The starting design was a 123-residue nanobody (VHH) paired with the bacterial enzyme 2-amino-4-hydroxy-6-hydroxymethyldihydropteridine pyrophosphokinase, and it had no reliably predicted position on that target. Nothing was measured in the laboratory: all structures were computed, and each effect was judged from the predicted interface.

Target sequence: MTTAYLGLGSNLGNRLAFLRGGRDCLRDRFDIVLKRVSAAYETAAVGGPPDSPPFLNAVLEIETRLSARDLLAACLAVEDEFGRTRPAEWAPRTLDIDILLYGDAVIAEGDLQIPHPRLHERAFVLAPLSELAPDLRHPVLHREIRALVAALPPGSVPAPLRATW

Starting nanobody sequence: QVQLQESGGGLVQAGGSLRVSCAASGRTDDILVTAWFRQAPGKEREFLAAMLIGGTTKYGDSVRGRFTISRDYAKNSVDLQLDGLRPEDTAVYYCAAMIYFSRNYREENFDYWGQGTQVTVSS

The predicted pose of the binder on its target:
């Protein structure tokens, strides 16, 4: 069993319901054990078009026997269940699921990038991740998640919108 | 609480068509799946079709190709179009809602149920 952290995000439609759907679908798998769920955090779309919908973001801590590649496939299948088509990179999303960390692994294989390459820059991922695992060390940067949060620009760290969901 | 209200049932001749509609009220933001079931006299409830909040649809094997689930945005309802009706389609048709997702569309996995609407197909 390997501990992994998954980032969930939605900025289209009933965002909270999409997060709940994604969480439940992953939990229903026999090869995934859902350990902890962060609060849901709302973040404004930074640097995007003026009327971009805000995101809801959360982090799941799971244990799995799936390989990182098979975990990616599972995450993509869940996204497909809750979306009709894969949107263009710039389109709003019903549900996104990203692998943030997979044990201590460092993987750079096309569409499989672990740790997520922008994890250390993203308040909307770091805040919920720090709620669950503040003492976890980034396997490349060798810094605790709480230290990565502290390095973010002042005022960029979101507060939780919904403690349970 | 979610409340579900079916409408559109009735009597129709074999080969005919009906549209049944499901309106949800209350805490509808919690709904992940809206589905249609039916129950003929003396039978278990049978899964017919489901619509997930993202628009994905699923169908039971017995009605594939004859029944179509859709969202009616004008009525704000989830509808089931019943085409090519046969006397054996006579049943009470139930709307159901799932708040906690399960990949199995069995009766026990649905959290809320409507009262049902009778569809009767005559020879």
């Amino acid at each position: 069993m390997t501990t992994a952290y998954l980032g969930l995000g939605s900025n289209l439609g009933n965002r909270l319901a999409f997060l709940r759907g994604g969480r439940d679908c992953l939990r229903d798998r026999f090869d995934i054990v859902l350990k902890r769920v962060s609060a849901a955090y709302e973040t404004a779309a930074v640097g995007g078009p003026p009327d971009s919908p805000p995101f809801l973001n959360a982090v799941l801590e799971i244990e799995t026997r799936l390989s990182a590649r098979d975990l990616l496939a599972a995450c993509l299948a869940v996204e497909d269940e809750f979306g009709r088509t894969r949107p263009a990179e710039w389109a709003p999303r019903t549900l996104d699921i990203d692998i943030l960390l997979y044990g201590d692994a460092v993987i750079a294989e096309g569409d499989l990038q672990i740790p997520h390459p922008r994890l250390h820059e993203r308040a909307f991922v770091l805040a919920p991740l720090s709620e669950l695992a503040p003492d976890l060390r980034h396997p490349v940067l060798h810094r605790e998640i709480r230290a990565l949060v502290a390095a973010l620009p002042p005022g960029s760290v979101p507060a939780p919108l919904r403690a349970t969901w | 609480q979610v409340q579900l209200q079916e409408s559109g049932g009735g009597l129709v001749q074999a080969g005919g068509s009906l549209r049944v509609s499901c309106a949800a009220s209350g805490r509808t933001d919690d709904i992940l799946v809206t589905a249609w079931f039916r129950q003929a006299p003396g039978k278990e409830r049978e899964f017919l079709a489901a619509m997930l909040i993202g628009g994905t649809t699923k169908y039971g094997d017995s009605v594939r190709g004859r029944f179509t689930i859709s969202r009616d945005y004008a009525k704000n309802s989830v509808d089931l179009q019943l085409d090519g009706l046969r006397p054996e389609d006579t049943a009470v048709y139930y709307c159901a809602a799932m708040i906690y997702f399960s990949r199995n569309y069995r009766e026990e996995n649905f959290d809320y149920w409507g009262q049902g609407t009778q569809v009767t197909v005559s020879s």

Residues are numbered sequentially along each chain, without an antibody numbering scheme. Each mutant was made from, and compared with, the best design up to that point, termed the parent.

## Phe101Leu

Variant Phe101Leu had a lower predicted affinity for the target than the parent. The edit replaced an aromatic ring in the binder's CDR3 with a smaller, branched hydrophobic side chain. Neither design could be placed with confidence, so no particular contact accounted for the decline, and the parent was retained.

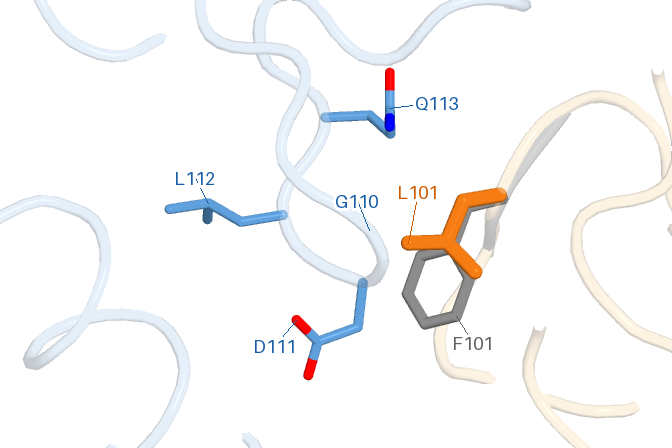
Phe101Leu near target Gly110, Asp111, Leu112 and Gln113, with the old binder laid onto the new pose; in close-ups the old side chain is gray, the new one orange and target residues blue. Only one of the repeated predictions is pictured each time, with dashes for its possible hydrogen bonds; the text follows the consensus of the predictions, so the two can differ.

## Lys58Gln/Phe101Leu

With Lys58Gln/Phe101Leu engineered into the binder, the target was predicted to find it a looser partner. This mutant combined the same CDR3 leucine with removal of a positive charge from CDR2. Its placement remained uncertain, and since the leucine had been unfavorable alone, the decline could not be assigned to the glutamine. Neither edit was kept.

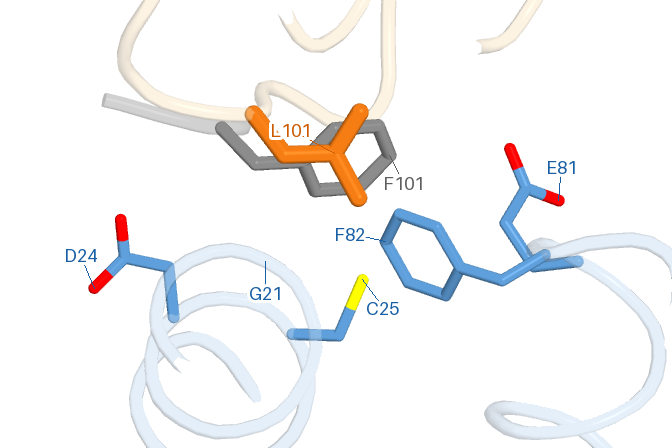
The Phe101Leu edit of the double mutant, with target Gly21, Asp24, Cys25, Glu81 and Phe82.

## Leu52Met

According to the structural model, Leu52Met decreased binding to the target. Methionine preserved the hydrophobic character of this CDR2 position while adding length and flexibility. There was again no dependable binding geometry from which to read a cause, and leucine stayed.

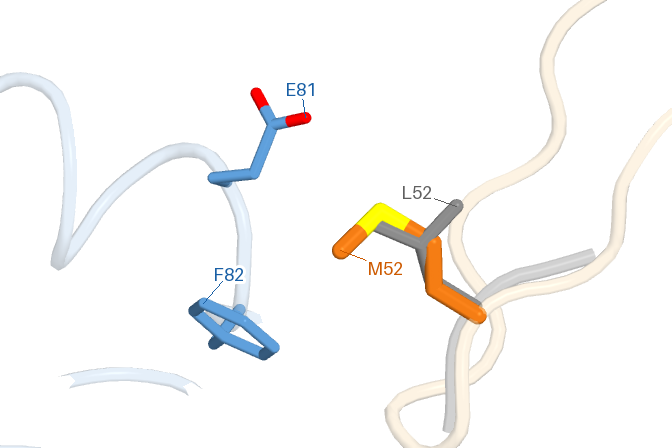
Leu52Met with target Glu81 and Phe82.

## Arg103Tyr

The predicted affinity of variant Arg103Tyr was similar to that of the parent. Exchanging a positive charge for an aromatic ring in CDR3 was a substantial chemical change, but it left the binder without a defined site. The result therefore said little about what this position preferred, and the edit was not adopted.

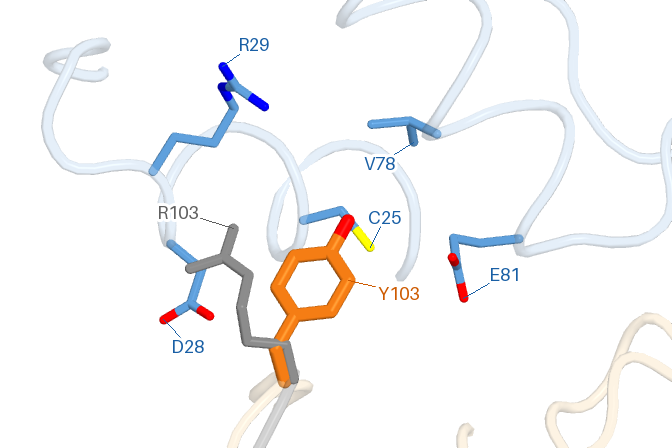
Arg103Tyr with target Cys25, Asp28, Arg29, Val78 and Glu81.

## Ser102Arg

Introducing Ser102Arg was predicted to make the binder a far tighter partner. The nanobody now took up a confident position, with the new CDR3 arginine grazing Asp28 on a target helix. A long, positively charged side chain plausibly suited this acidic surface, although so light a contact did not by itself explain the size of the gain. This mutant became the parent.

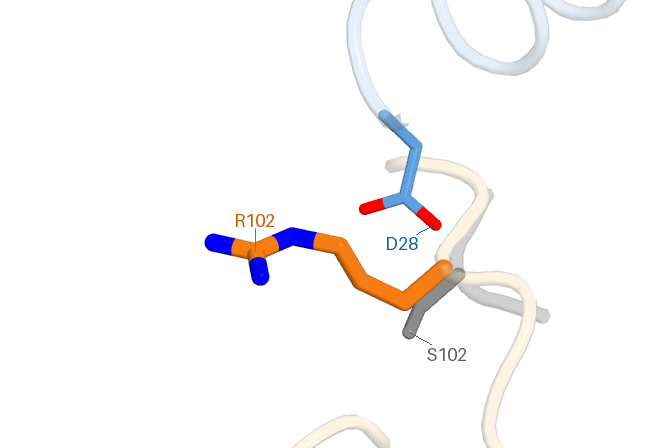
Ser102Arg with target Asp28.

## Arg102Gly

In the model, Arg102Gly greatly decreased binding. The contact with target Asp28 disappeared, along with any reliable placement of the nanobody. Glycine, like the original serine, offered neither charge nor reach, which suggested that arginine supplied one or both to settle CDR3 on the target. Arg102 was retained.

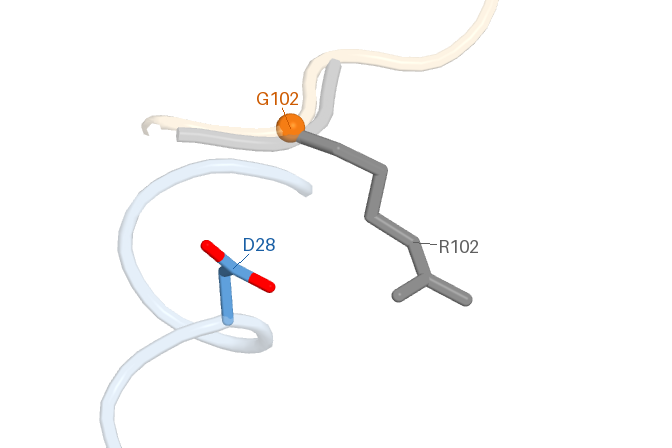
Arg102Gly with target Asp28.

## Tyr100Thr

Variant Tyr100Thr showed higher predicted affinity than the parent. The CDR3 tyrosine had only brushed target Asp24, whereas threonine lay lightly against both Asp24 and Arg27. The ring was evidently dispensable, and a compact polar residue may have fitted more easily beside this charged stretch of helix, though these marginal contacts offered only a partial explanation. The edit was carried forward.

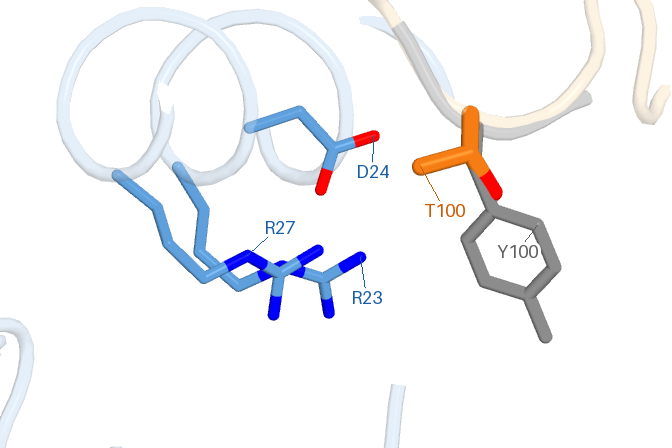
Tyr100Thr with target Arg23, Asp24 and Arg27.

## Leu52Asn/Arg103Ser

With Leu52Asn/Arg103Ser, the target was expected to find the binder a tighter partner. In CDR2, Leu52 had simply rested against target Glu81. The amide of Asn52 instead hydrogen-bonded to the backbone and side chain of Glu81, and the residue also packed against target Phe82.

In CDR3, Arg103 had formed a salt bridge with target Asp28 and a hydrogen bond to the backbone of target Cys25. Serine gave these up, but kept the backbone hydrogen bond to Asp28 and added a side-chain one. Elsewhere in the binder, Arg102 took over the salt bridge to Asp28, Phe101 gained packing against Glu81, and Lys58 lost its salt bridge to Glu81. Shortening residue 103 may have freed Asp28 for the neighboring arginine, but the contributions of the two edits could not be separated. Both passed into the new parent.

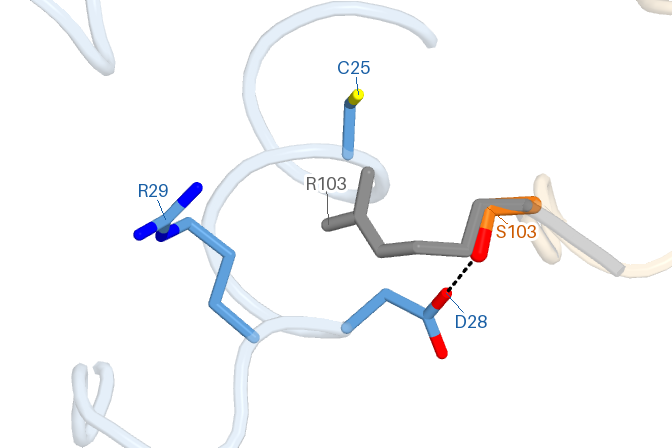
The Arg103Ser edit of the double mutant, with target Cys25, Asp28 and Arg29.

## Phe101Arg/Arg102Tyr

The structural model indicated that Phe101Arg/Arg102Tyr sharply decreased binding. In the parent, Phe101 hydrogen-bonded through its backbone to target Asp24 and packed against Asp24, Cys25, Glu81 and Phe82, bridging two helical segments, while Arg102 paired with Asp28. The mutant, which in effect swapped the order of ring and charge, could no longer be positioned reliably. Either edit might have been responsible, but keeping an arginine in the loop was not sufficient. The parent stood.

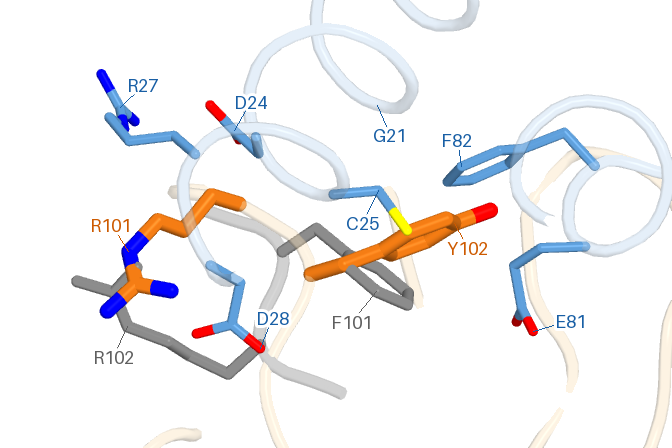
Phe101Arg/Arg102Tyr laid onto the earlier design's pose, with target Gly21, Asp24, Cys25, Arg27, Asp28, Glu81 and Phe82.

## Leu32Phe/Phe101Tyr

Predicted affinity was far lower for variant Leu32Phe/Phe101Tyr than for the parent. Leu32, in CDR1, had packed against target Ala17 and Arg20, on the same helix that Phe101 contacted further along. Both edits enlarged a side chain already lying against the target, and the complex lost its defined arrangement. Crowding was a possible cause, although this mutant alone could not show at which position. It was discarded.

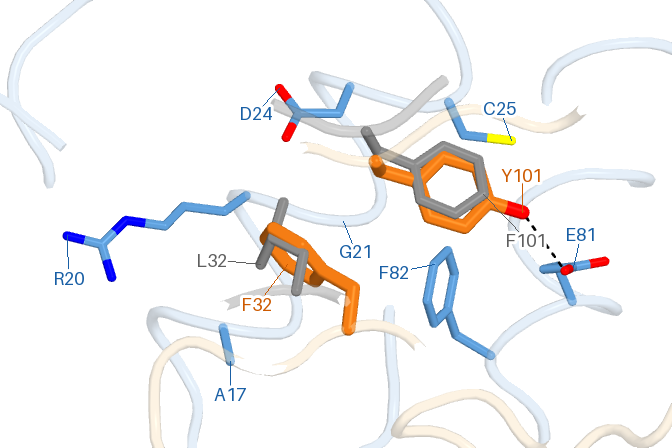
Leu32Phe/Phe101Tyr with target Ala17, Arg20, Gly21, Asp24, Cys25, Glu81 and Phe82.

## Phe101Tyr

Given Phe101Tyr alone, the binder was predicted to be an essentially unchanged partner. Tyrosine preserved the backbone hydrogen bond to target Asp24 and the packing against Asp24, Cys25, Glu81 and Phe82. It also hydrogen-bonded to Glu81 without evident benefit, perhaps because the bond only repaid the cost of displacing water from the polar groups. Tolerance of tyrosine pointed to Leu32Phe, alone or in combination, as the source of the preceding loss. The parent kept Phe101.

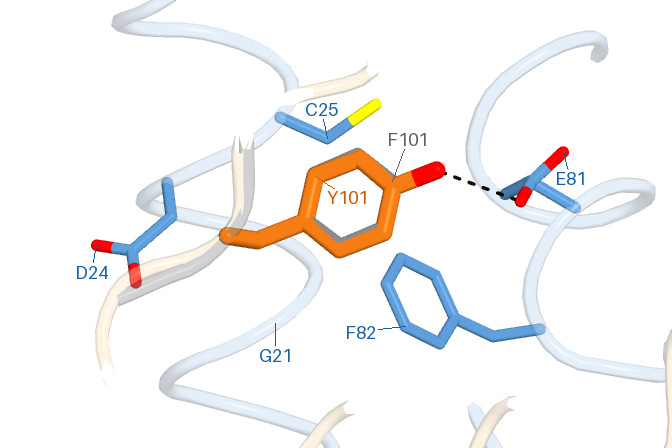
Phe101Tyr with target Gly21, Asp24, Cys25, Glu81 and Phe82.

## Thr56Ala

According to the model, Thr56Ala decreased binding. The CDR2 threonine had hydrogen-bonded to the backbone of target Glu81, whereas alanine, lacking a hydroxyl, made only glancing contact with that residue. The lost bond was the likely cause, and Thr56 was retained.

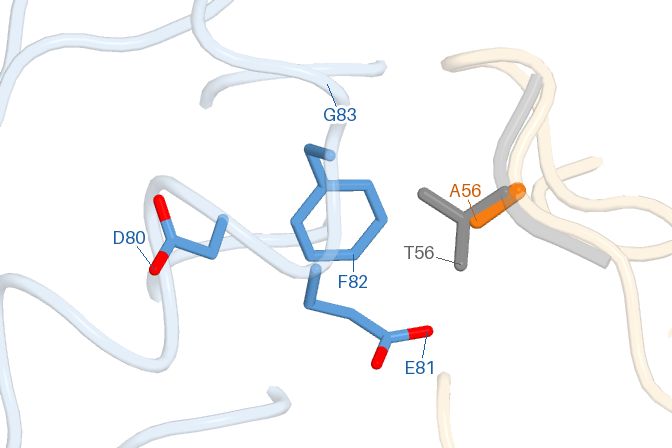
Thr56Ala with target Asp80, Glu81, Phe82 and Gly83.

## Phe101Pro

Variant Phe101Pro fell far below the parent in predicted affinity, and no trustworthy binding geometry remained. Proline removed the aromatic ring that had packed between the target's helical segments. It also lacks a backbone NH and restricts the main chain, which may have disrupted the hydrogen bond to target Asp24 and the presentation of the binder's Arg102. The edit was rejected.

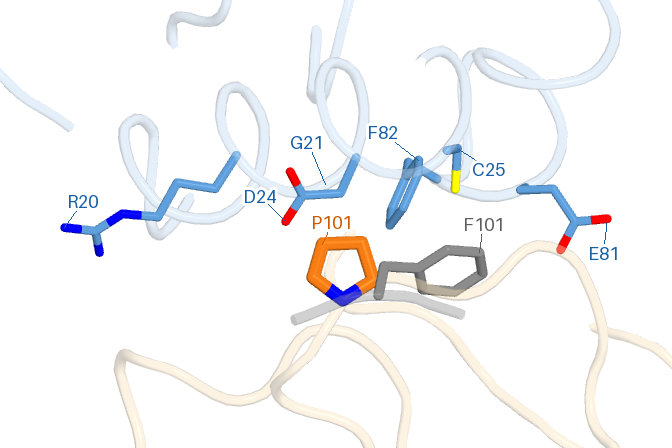
Phe101Pro with target Arg20, Gly21, Asp24, Cys25, Glu81 and Phe82.

## Asn52Tyr

With Asn52Tyr in place, the target was predicted to find the binder a looser partner. Tyrosine packed against target Glu81 but gave up asparagine's hydrogen bonds to it and the contact with Phe82. In the binder, Lys58 regained its salt bridge to Glu81 and Leu32 gained packing against target Gly21, while Phe101 lost its packing against Glu81. These gains apparently did not compensate, suggesting that a short polar residue served here better than a bulky one. Asn52 stayed.

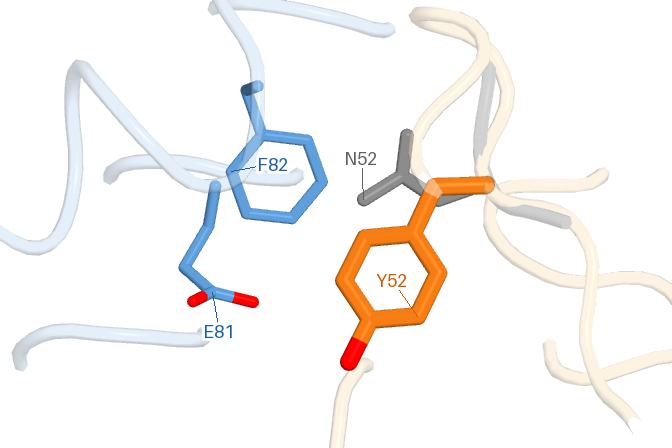
Asn52Tyr with target Glu81 and Phe82.

## Asp29Glu/Ser103Leu

Modelled binding decreased with Asp29Glu/Ser103Leu. In CDR1, glutamate retained the backbone hydrogen bond that aspartate had made to Asn14, in a target loop. In CDR3, leucine kept the backbone bond to target Asp28 and gained packing against Cys25, but lost serine's side-chain hydrogen bond to Asp28. Placing a hydrophobic group beside that carboxylate was the more apparent liability, although neither edit was tested alone. The parent was unchanged.

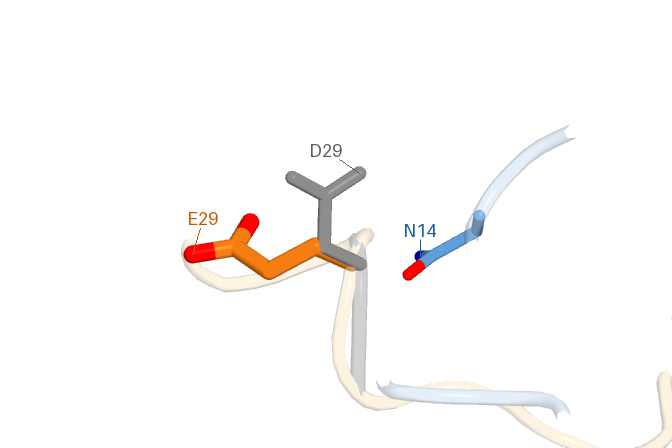
The Asp29Glu edit of the double mutant, with target Asn14.

## Gly54Trp

Variant Gly54Trp had a much lower predicted affinity than the parent. The CDR2 glycine had just skirted target Phe18, Phe82 and Gly83, and with tryptophan the nanobody no longer had an assured position. Although the neighboring surface was aromatic, there was probably no room for an indole, or the loop required a backbone conformation favored by glycine. The edit was not kept.

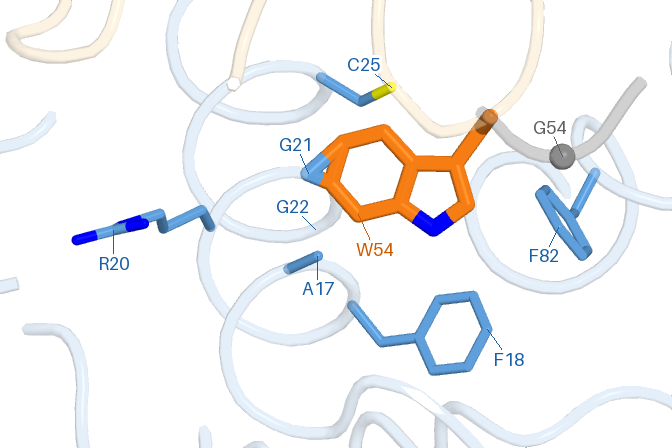
Gly54Trp with target Ala17, Phe18, Arg20, Gly21, Gly22, Cys25 and Phe82.

## The final design and the target's preferences

The best design overall carried Leu52Asn/Tyr100Thr/Ser102Arg/Arg103Ser. It had a confidently modelled interface and was predicted to bind far better than the starting nanobody.

Final nanobody sequence: QVQLQESGGGLVQAGGSLRVSCAASGRTDDILVTAWFRQAPGKEREFLAAMNIGGTTKYGDSVRGRFTISRDYAKNSVDLQLDGLRPEDTAVYYCAAMITFRSNYREENFDYWGQGTQVTVSS

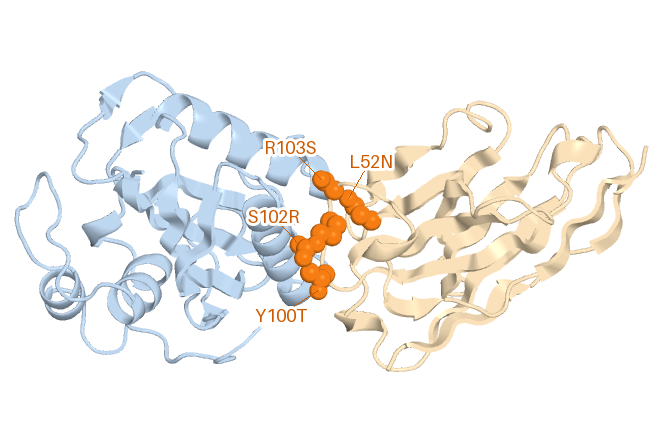
The whole final complex, with the target in pale blue, the binder in pale orange and the side chains that differ from the start as orange spheres.

The predictions favored a binder spanning the target's helical segments Ala17–Asp28 and Asp80–Phe82. In CDR3, they favored an aromatic residue at 101, either phenylalanine or tyrosine, to pack between those segments, and arginine at 102 to pair with target Asp28. Small hydroxyl-bearing residues flanked these, with threonine at 100 and serine at 103, although the serine was never tested alone.

In CDR2, the preferred design offered short polar side chains, Asn52 and Thr56, to target Glu81 and kept glycine at 54. In CDR1, Leu32 packed against target Ala17 and Arg20, and Asp29 bonded through its backbone to Asn14. The binder's Asp30, salt-bridged to Arg20, and Ile53, packed against Ala17, Phe18 and Phe82, completed the interface but were never varied.

The predictions disfavored losing the ring at 101, the arginine at 102 or the hydroxyl at 56, and placing bulky aromatics at 52, 54 and probably 32. Additional contacts were not reliably beneficial: the modelled site favored one well-placed CDR3 ring, an adjacent positive charge, and compact hydrogen-bonding residues facing its carboxylates.